# Fitting a nanobody to the protease Prp

The site considered here on Prp, a bacterial ribosomal-processing cysteine protease, poses a mixed chemical problem. Along a helix, a loop and a strand, hydrophobic side chains lie beside acidic ones and exposed backbone. A binder must cover the greasy surface while compensating any polar groups it cuts off from water.

Target sequence: MIRIATNGLTACQITGHAGYAPKGSDIVCAAVTGIWIGLGFSLEAHSDCLIDVKEIDDGYTMTISHPDASSDLLMKAFITSVSVIADSYPKHIKVITS

Starting nanobody: EVQLVESGGGLVQAGGSLGLSCSASGLDFDDATFGWYRQAPGKQREFVARILQDERENYADTVKGRFTISRDNAKNTVYLQMNSLKPEDTAVYYCSSLDIFLRRYWGQGTLVTVSS

In silico complex, binder last:
């Protein structure tokens, strides 16, 4: 299962594996990975914030320093996007908002 | 090993100009986003300018119209042209890269001092 945890605006974490299909053929992992990378580059393109991405034991964390209105909107768009995928694959993705 | 090396820092009078360069090695330059950040004494590091893989540019409001970021993919080099410099622009300027896997790398920084 992929676990996506966020405080809503300035931090998000992705851990685990979807386990939908073998590595390289897992469309659920690919969808989440694409949304994650898309968030990072959208923040770089459209916000003045500073993102920091760190590898952790079973995933990645992203933190946003100096958030602004654009980064707030992009984080909301990210949460919406991963929540849509989680609704379609509830056995493979869980989103945790705090 | 990724290396980012800034150069071009120095002392300049207010209203003057200064050009910074950042030489990059050990990464796929064409696929990376590059940026300049600065840190003044006692302050947090802040965004100055970014240039994306497709050369779209983004600037902090405090530098718009005065600073220009550019990249030369043939030379693996990123530039920051700083015009109309103010004492408030005094900082250590850091080059940064973000690769297609969101791995961030930093240079060691170059000091820019703007005297009144």
């Amino acid at each position: 299962m992929i676990r996506i945890a966020t405080n809503g605006l300035t931090a998000c974490q992705i851990t685990g594996h979807a386990g939908y299909a073998p590595k390289g053929s897992d469309i659920v992992c690919a969808a989440v990975t694409g949304i994650w990378i898309g968030l990072g580059f959208s923040l770089e393109a459209h916000s003045d914030c500073l993102i920091d991405v760190k590898e952790i034991d079973d995933g990645y964390t992203m933190t946003i320093s100096h958030p602004d209105a654009s980064s707030d909107l992009l984080m909301k768009a990210f949460i919406t996007s991963v929540s849509v995928i989680a609704d379609s694959y509830p056995k493979h993705i869980k989103v945790i908002t705090s | 090993e990724v290396q980012l090396v800034e150069s071009g820092g120095g002392l300049v009078q207010a209203g003057g100009s200064l050009g910074l360069s950042c030489s990059a090695s050990g990464l796929d330059f064409d696929d990376a986003t590059f940026g300049w950040y600065r840190q003044a004494p006692g302050k947090q590091r802040e965004f100055v300018a970014r240039i994306l893989q497709d050369e779209r540019e983004n600037y902090a409001d405090t530098v718009k119209g005065r600073f220009t970021i550019s990249r030369d993919n043939a030379k693996n080099t990123v530039y920051l042209q700083m015009n109309s410099l103010k004492p408030e622009d005094t900082a250590v300027y850091y080059c940064s890269s973000l690769d297609i896997f969101l791995r961030r790398y930093w240079g060691q920084g170059t000091l820019v001092t703007v005297s009144s």

Residues are numbered sequentially along each chain, not by an antibody scheme. All structures and binding outcomes here are predicted rather than measured. Each mutant is compared with the parent sequence, meaning the best design so far.

## The target helix and its flanks

Consider p.Arg50Tyr in CDR2, which is predicted to worsen binding greatly. The parent's Arg50 lies against target Glu44, forms a salt bridge with it, and hydrogen-bonds to the backbone of Glu44, Ser47 and Cys49. The mutant has no reliable pose, plausibly because tyrosine lacks arginine's charge and its array of hydrogen-bond donors.

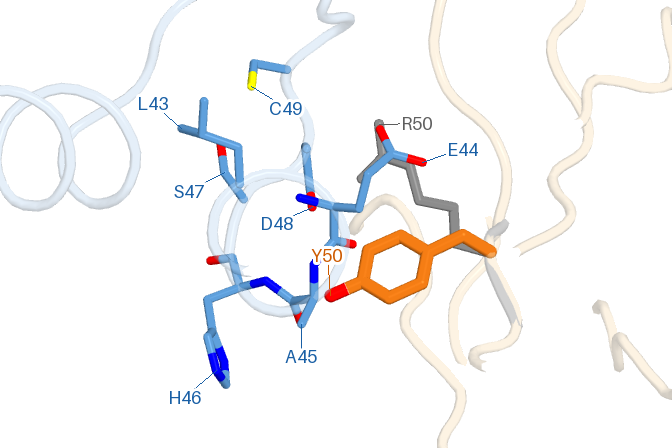
The p.Arg50Tyr mutant laid onto the parent's pose, with the old side chain gray, the new one orange and target residues Leu43 to Cys49 blue. Each close-up shows one of several predicted models, with close polar atoms joined by dashes; a bond that most other predictions lack is treated as absent in the text.

Introducing p.Thr33Asn into CDR1 leaves predicted affinity about the same. Thr33 only grazes target Phe41 and Glu44, whereas asparagine rests on Phe41 and hydrogen-bonds to Glu44, which binder Leu52 now also touches. The cost of desolvating an amide may cancel these gains, and the mutation is not kept.

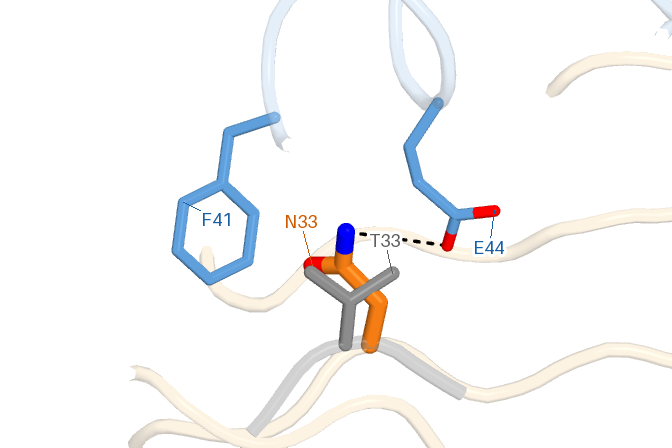
Mutation p.Thr33Asn beside target Phe41 and Glu44.

With p.Leu102Tyr in CDR3, computed affinity falls far below that of the parent sequence. Leu102 nestles against target Gly40, Phe41 and Val53, a nonpolar patch spanning helix and strand. The mutant cannot be placed with confidence, which suggests that tyrosine fits this patch poorly.

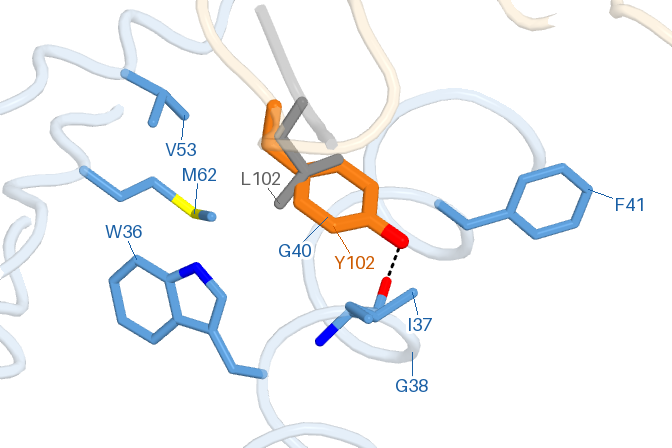
Mutation p.Leu102Tyr with target residues including Gly40, Phe41 and Val53.

Provided p.Ile100Arg is present in CDR3, the binder's hold is expected to tighten. Both side chains merely brush target Ile37 and Phe41, so the contacts do not explain the gain. Arg100 enters the parent sequence.

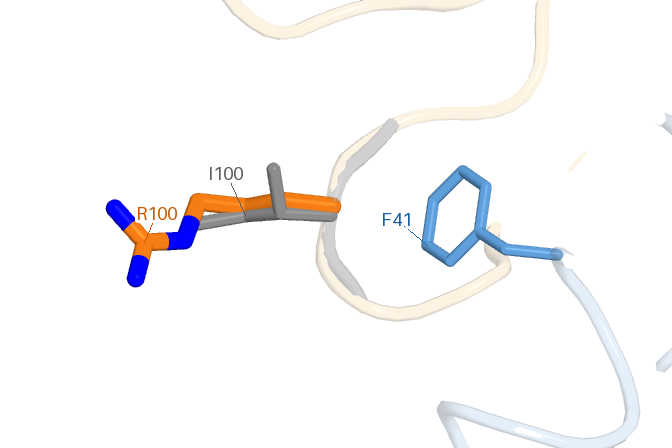
Mutation p.Ile100Arg near target Phe41.

The p.Leu102Phe mutant is predicted to bind far more weakly than this new parent. Leucine sits against target Ile37, Gly40, Phe41 and Val53, while phenylalanine yields no dependable pose. Since it fails without tyrosine's hydroxyl, the bulky, flat ring is the likelier problem.

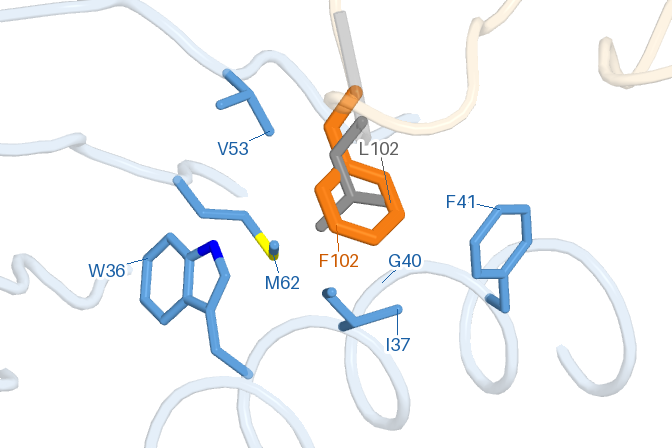
Mutation p.Leu102Phe among target Ile37, Gly40, Phe41 and Val53.

Consider p.Asp99Asn in CDR3, which tends to leave modelled binding alone. Acid and amide alike hardly reach target Phe41, so the negative charge appears to matter little here. The parent keeps Asp99.

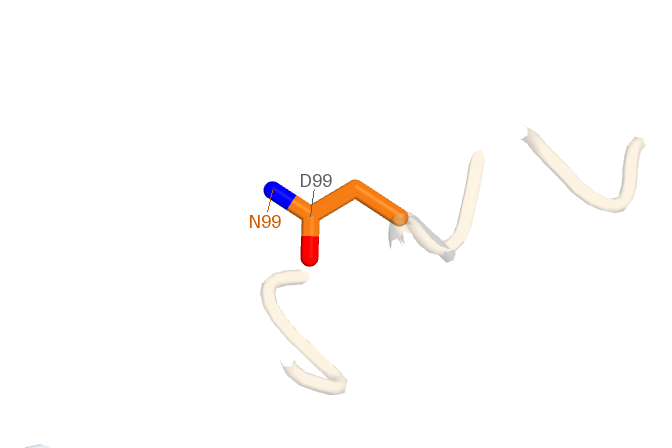
Mutation p.Asp99Asn, with no target residue close enough to draw.

## The target strand and the loop leading into it

Introducing p.Arg104Ala into CDR3 sharply decreases predicted affinity. Arg104 makes a salt bridge to target Glu44, leans on Leu50 and hydrogen-bonds to the Ile51 backbone. A methyl group has neither the reach nor the polarity for this, which probably explains why no reliable complex emerges.

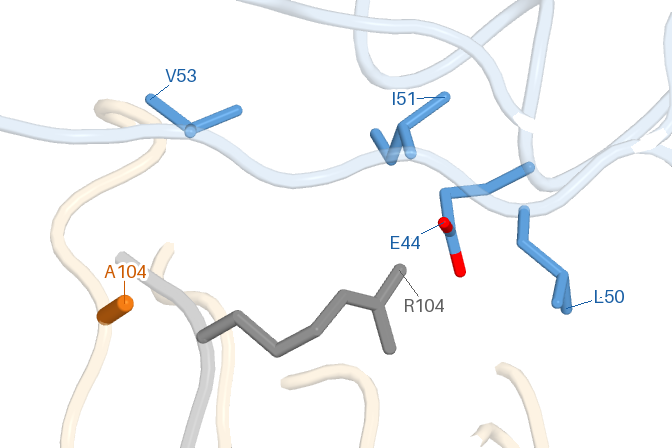
Mutation p.Arg104Ala with target Glu44, Leu50, Ile51 and Val53.

With p.Leu102Tyr tried again, now alongside Arg100, computed affinity drops far below the parent's. Leucine's fit against target Ile37, Gly40, Phe41 and Val53 gives way to an uncertain pose. The nearby arginine evidently does not make the ring acceptable.

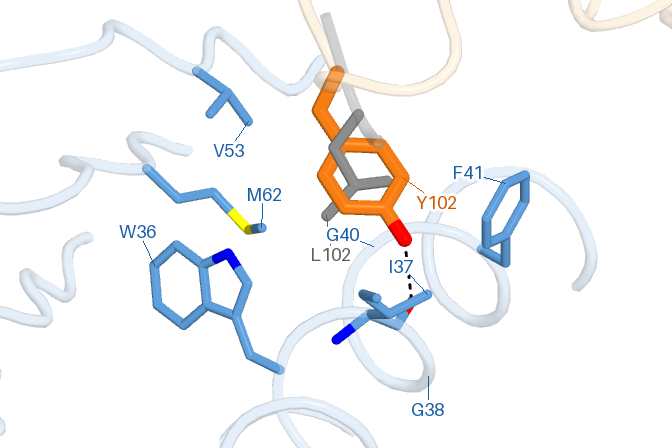
Mutation p.Leu102Tyr amid target Trp36, Ile37, Gly40, Phe41 and Val53.

Provided p.Arg50Phe is present, the binder's hold is expected to loosen greatly. Phenylalanine can neither pair with target Glu44 nor donate hydrogen bonds to the backbone where helix turns into loop. As with tyrosine, the binder finds no convincing placement, consistent with a need for arginine's polar interactions.

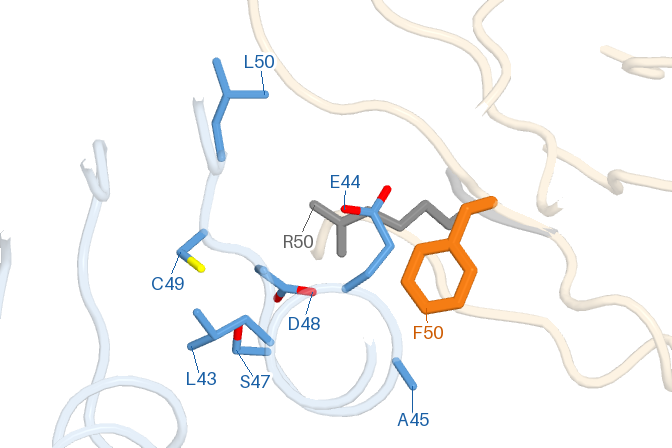
Mutation p.Arg50Phe near target Glu44, Ser47 and Cys49.

The p.Asn58His mutant, altered in CDR2, is a stronger predicted binder than the parent sequence. In that parent, Asn58 only skims target Glu44, Ala45, Ser47 and Asp48. Histidine settles against His46 and Ser47 and hydrogen-bonds to Asp48 and the Ser47 backbone. Its ring offers both a packing surface and polar nitrogens, which seems to suit this loop, and His58 is carried forward with Arg100.

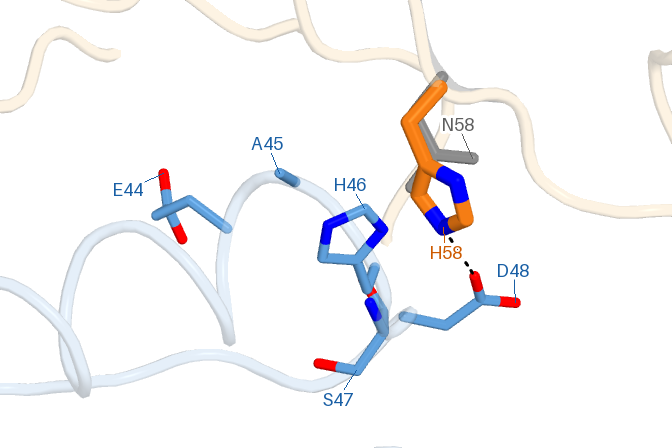
Mutation p.Asn58His beside target residues Glu44 to Asp48.

Consider p.Asp99His, which is predicted to worsen binding. Position 99 still scarcely meets target Phe41, but contacts shift elsewhere. Binder Thr33 gains contact with target Glu44, and binder Phe101 with target Ile37. Binder His58 trades its Ser47 interactions for a hydrogen bond to the target's Ala45 backbone, while binder Gln44 leaves target His66. Since asparagine is tolerated, the larger ring may be indirectly disturbing how the nanobody sits.

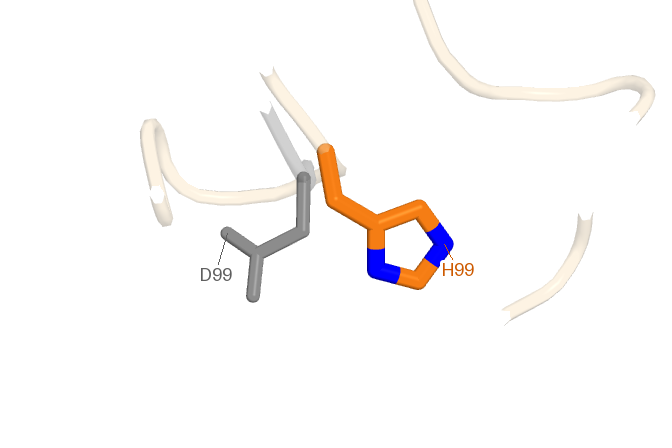
Mutation p.Asp99His, with no target residue near enough to appear.

Introducing p.Arg104Tyr greatly decreases modelled affinity. Arginine's salt bridge, packing and backbone hydrogen bond give way to glancing contact with target Glu44, Ile51 and Val53, and binder His58 loses its grip on target Ser47. Together with the alanine mutant, this suggests that bulk cannot replace a long, charged donor.

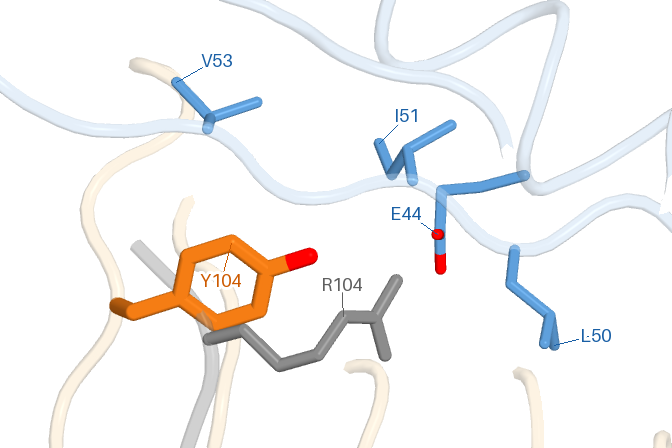
Mutation p.Arg104Tyr with target Glu44, Leu50, Ile51 and Val53.

## Along the helix, from Ala45 to Trp36

With p.Leu52Arg in CDR2, computed affinity decreases relative to the parent sequence. Leucine covers target Ala45, whereas arginine finds no lasting partner, and binder His58 no longer rests on target Ser47. Even with acidic residues nearby, alanine's methyl group seems better served by a nonpolar neighbor.

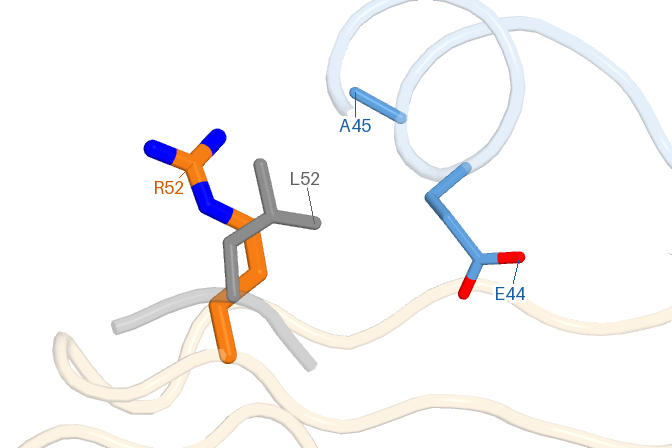
Mutation p.Leu52Arg near target Glu44 and Ala45.

Provided p.Thr33Ala is present, the binder's hold is expected to tighten. Threonine makes only marginal contact with target Phe41, but alanine sits against it, and binder His58 gains contact with target Ala45. Asparagine also reaches Phe41 without benefit, so being small and nonpolar may be what counts. Ala33 joins the parent sequence.

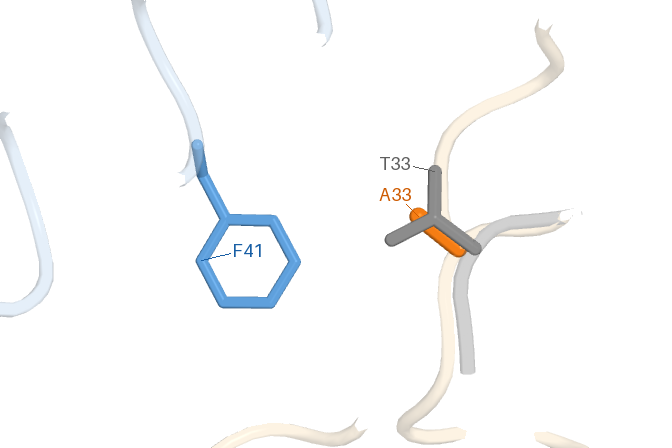
Mutation p.Thr33Ala beside target Phe41.

The p.Arg50Tyr mutant of this updated parent is predicted to be a far weaker binder. This time tyrosine has a pose, lying against target Glu44 and Ala45, and binder Tyr37 gains a hydrogen bond to Glu44. These contacts apparently cannot repay the loss of arginine's salt bridge and backbone hydrogen bonds, along with the packing of binder His58 against target Ser47.

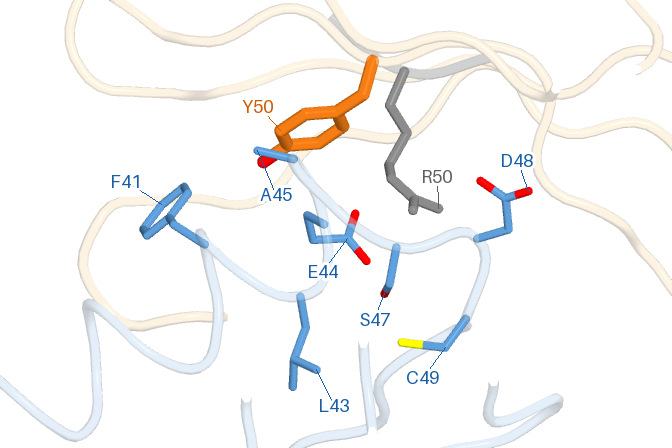
Mutation p.Arg50Tyr with target residues including Glu44, Ala45, Ser47 and Cys49.

Consider p.Leu102Arg, which is predicted to worsen binding severely. Leucine now touches target Trp36 as well as Ile37, Gly40, Phe41 and Val53. Arginine gives no trustworthy pose, probably because it brings a long, charged side chain into a hydrophobic patch.

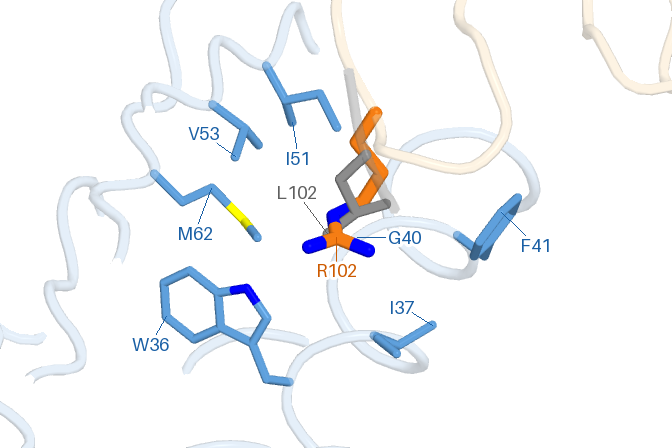
Mutation p.Leu102Arg among target Trp36, Ile37, Gly40, Phe41 and Val53.

Introducing p.Leu102Val decreases predicted affinity, though less drastically. Valine keeps target Ile37, Gly40 and Phe41 but misses Trp36 and Val53. Binder Arg103 gains contact with target Tyr60, while binder His58 loses its packing against target Ala45 and His46, and binder Arg104 against target Leu50. Valine appears suitably greasy but too short, so Leu102 stays.

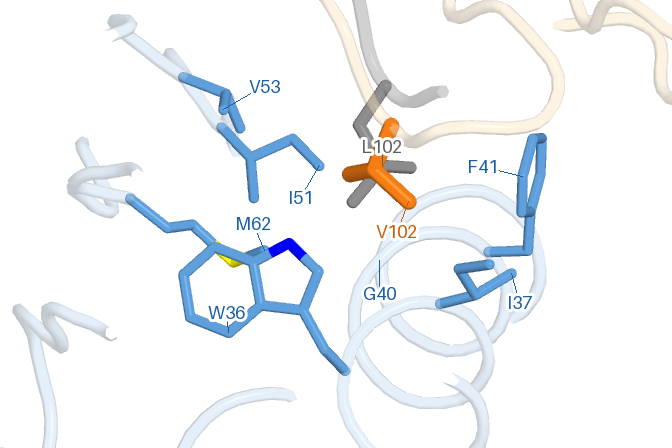
Mutation p.Leu102Val with target Trp36, Ile37, Gly40, Phe41 and Val53.

## The whole interface

The best design combines p.Thr33Ala, p.Asn58His and p.Ile100Arg. It is predicted to bind far better than the starting nanobody, and its interface is modelled with confidence.

Final sequence: EVQLVESGGGLVQAGGSLGLSCSASGLDFDDAAFGWYRQAPGKQREFVARILQDEREHYADTVKGRFTISRDNAKNTVYLQMNSLKPEDTAVYYCSSLDRFLRRYWGQGTLVTVSS

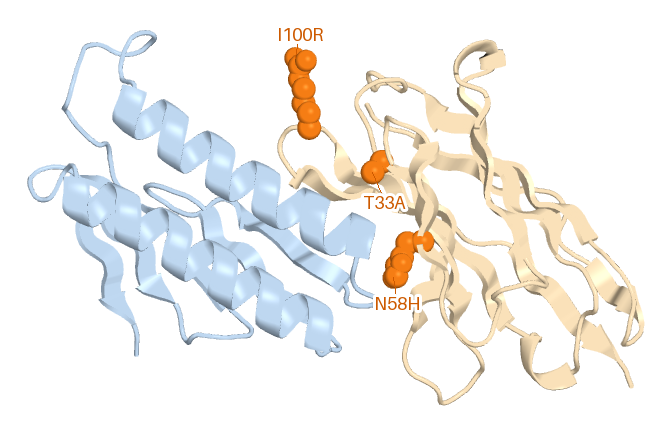
The final complex, with the target pale blue, the binder pale orange and the side chains that differ from the start as orange spheres.

The predictions favor a binder anchored by Arg50, Arg104 and Leu102. Both arginines pair with target Glu44 and donate hydrogen bonds to nearby backbone, while leucine supplies a medium-sized aliphatic side chain for the patch around target Gly40, Phe41 and Val53.

Around these anchors, the predictions favor a small nonpolar residue at binder position 33 against target Phe41, leucine at 52 over target Ala45, and histidine at 58 beside target Ser47 and Asp48. Arginine is preferred to isoleucine at 100, for reasons the contacts leave open.

The same predictions argue against aromatic rings at any anchor, shortening the side chain at 102 or 104, arginine at 52 or 102, and histidine at 99. They also caution against judging a mutation by its new contacts alone, since these may bring no gain or come with losses elsewhere in the interface.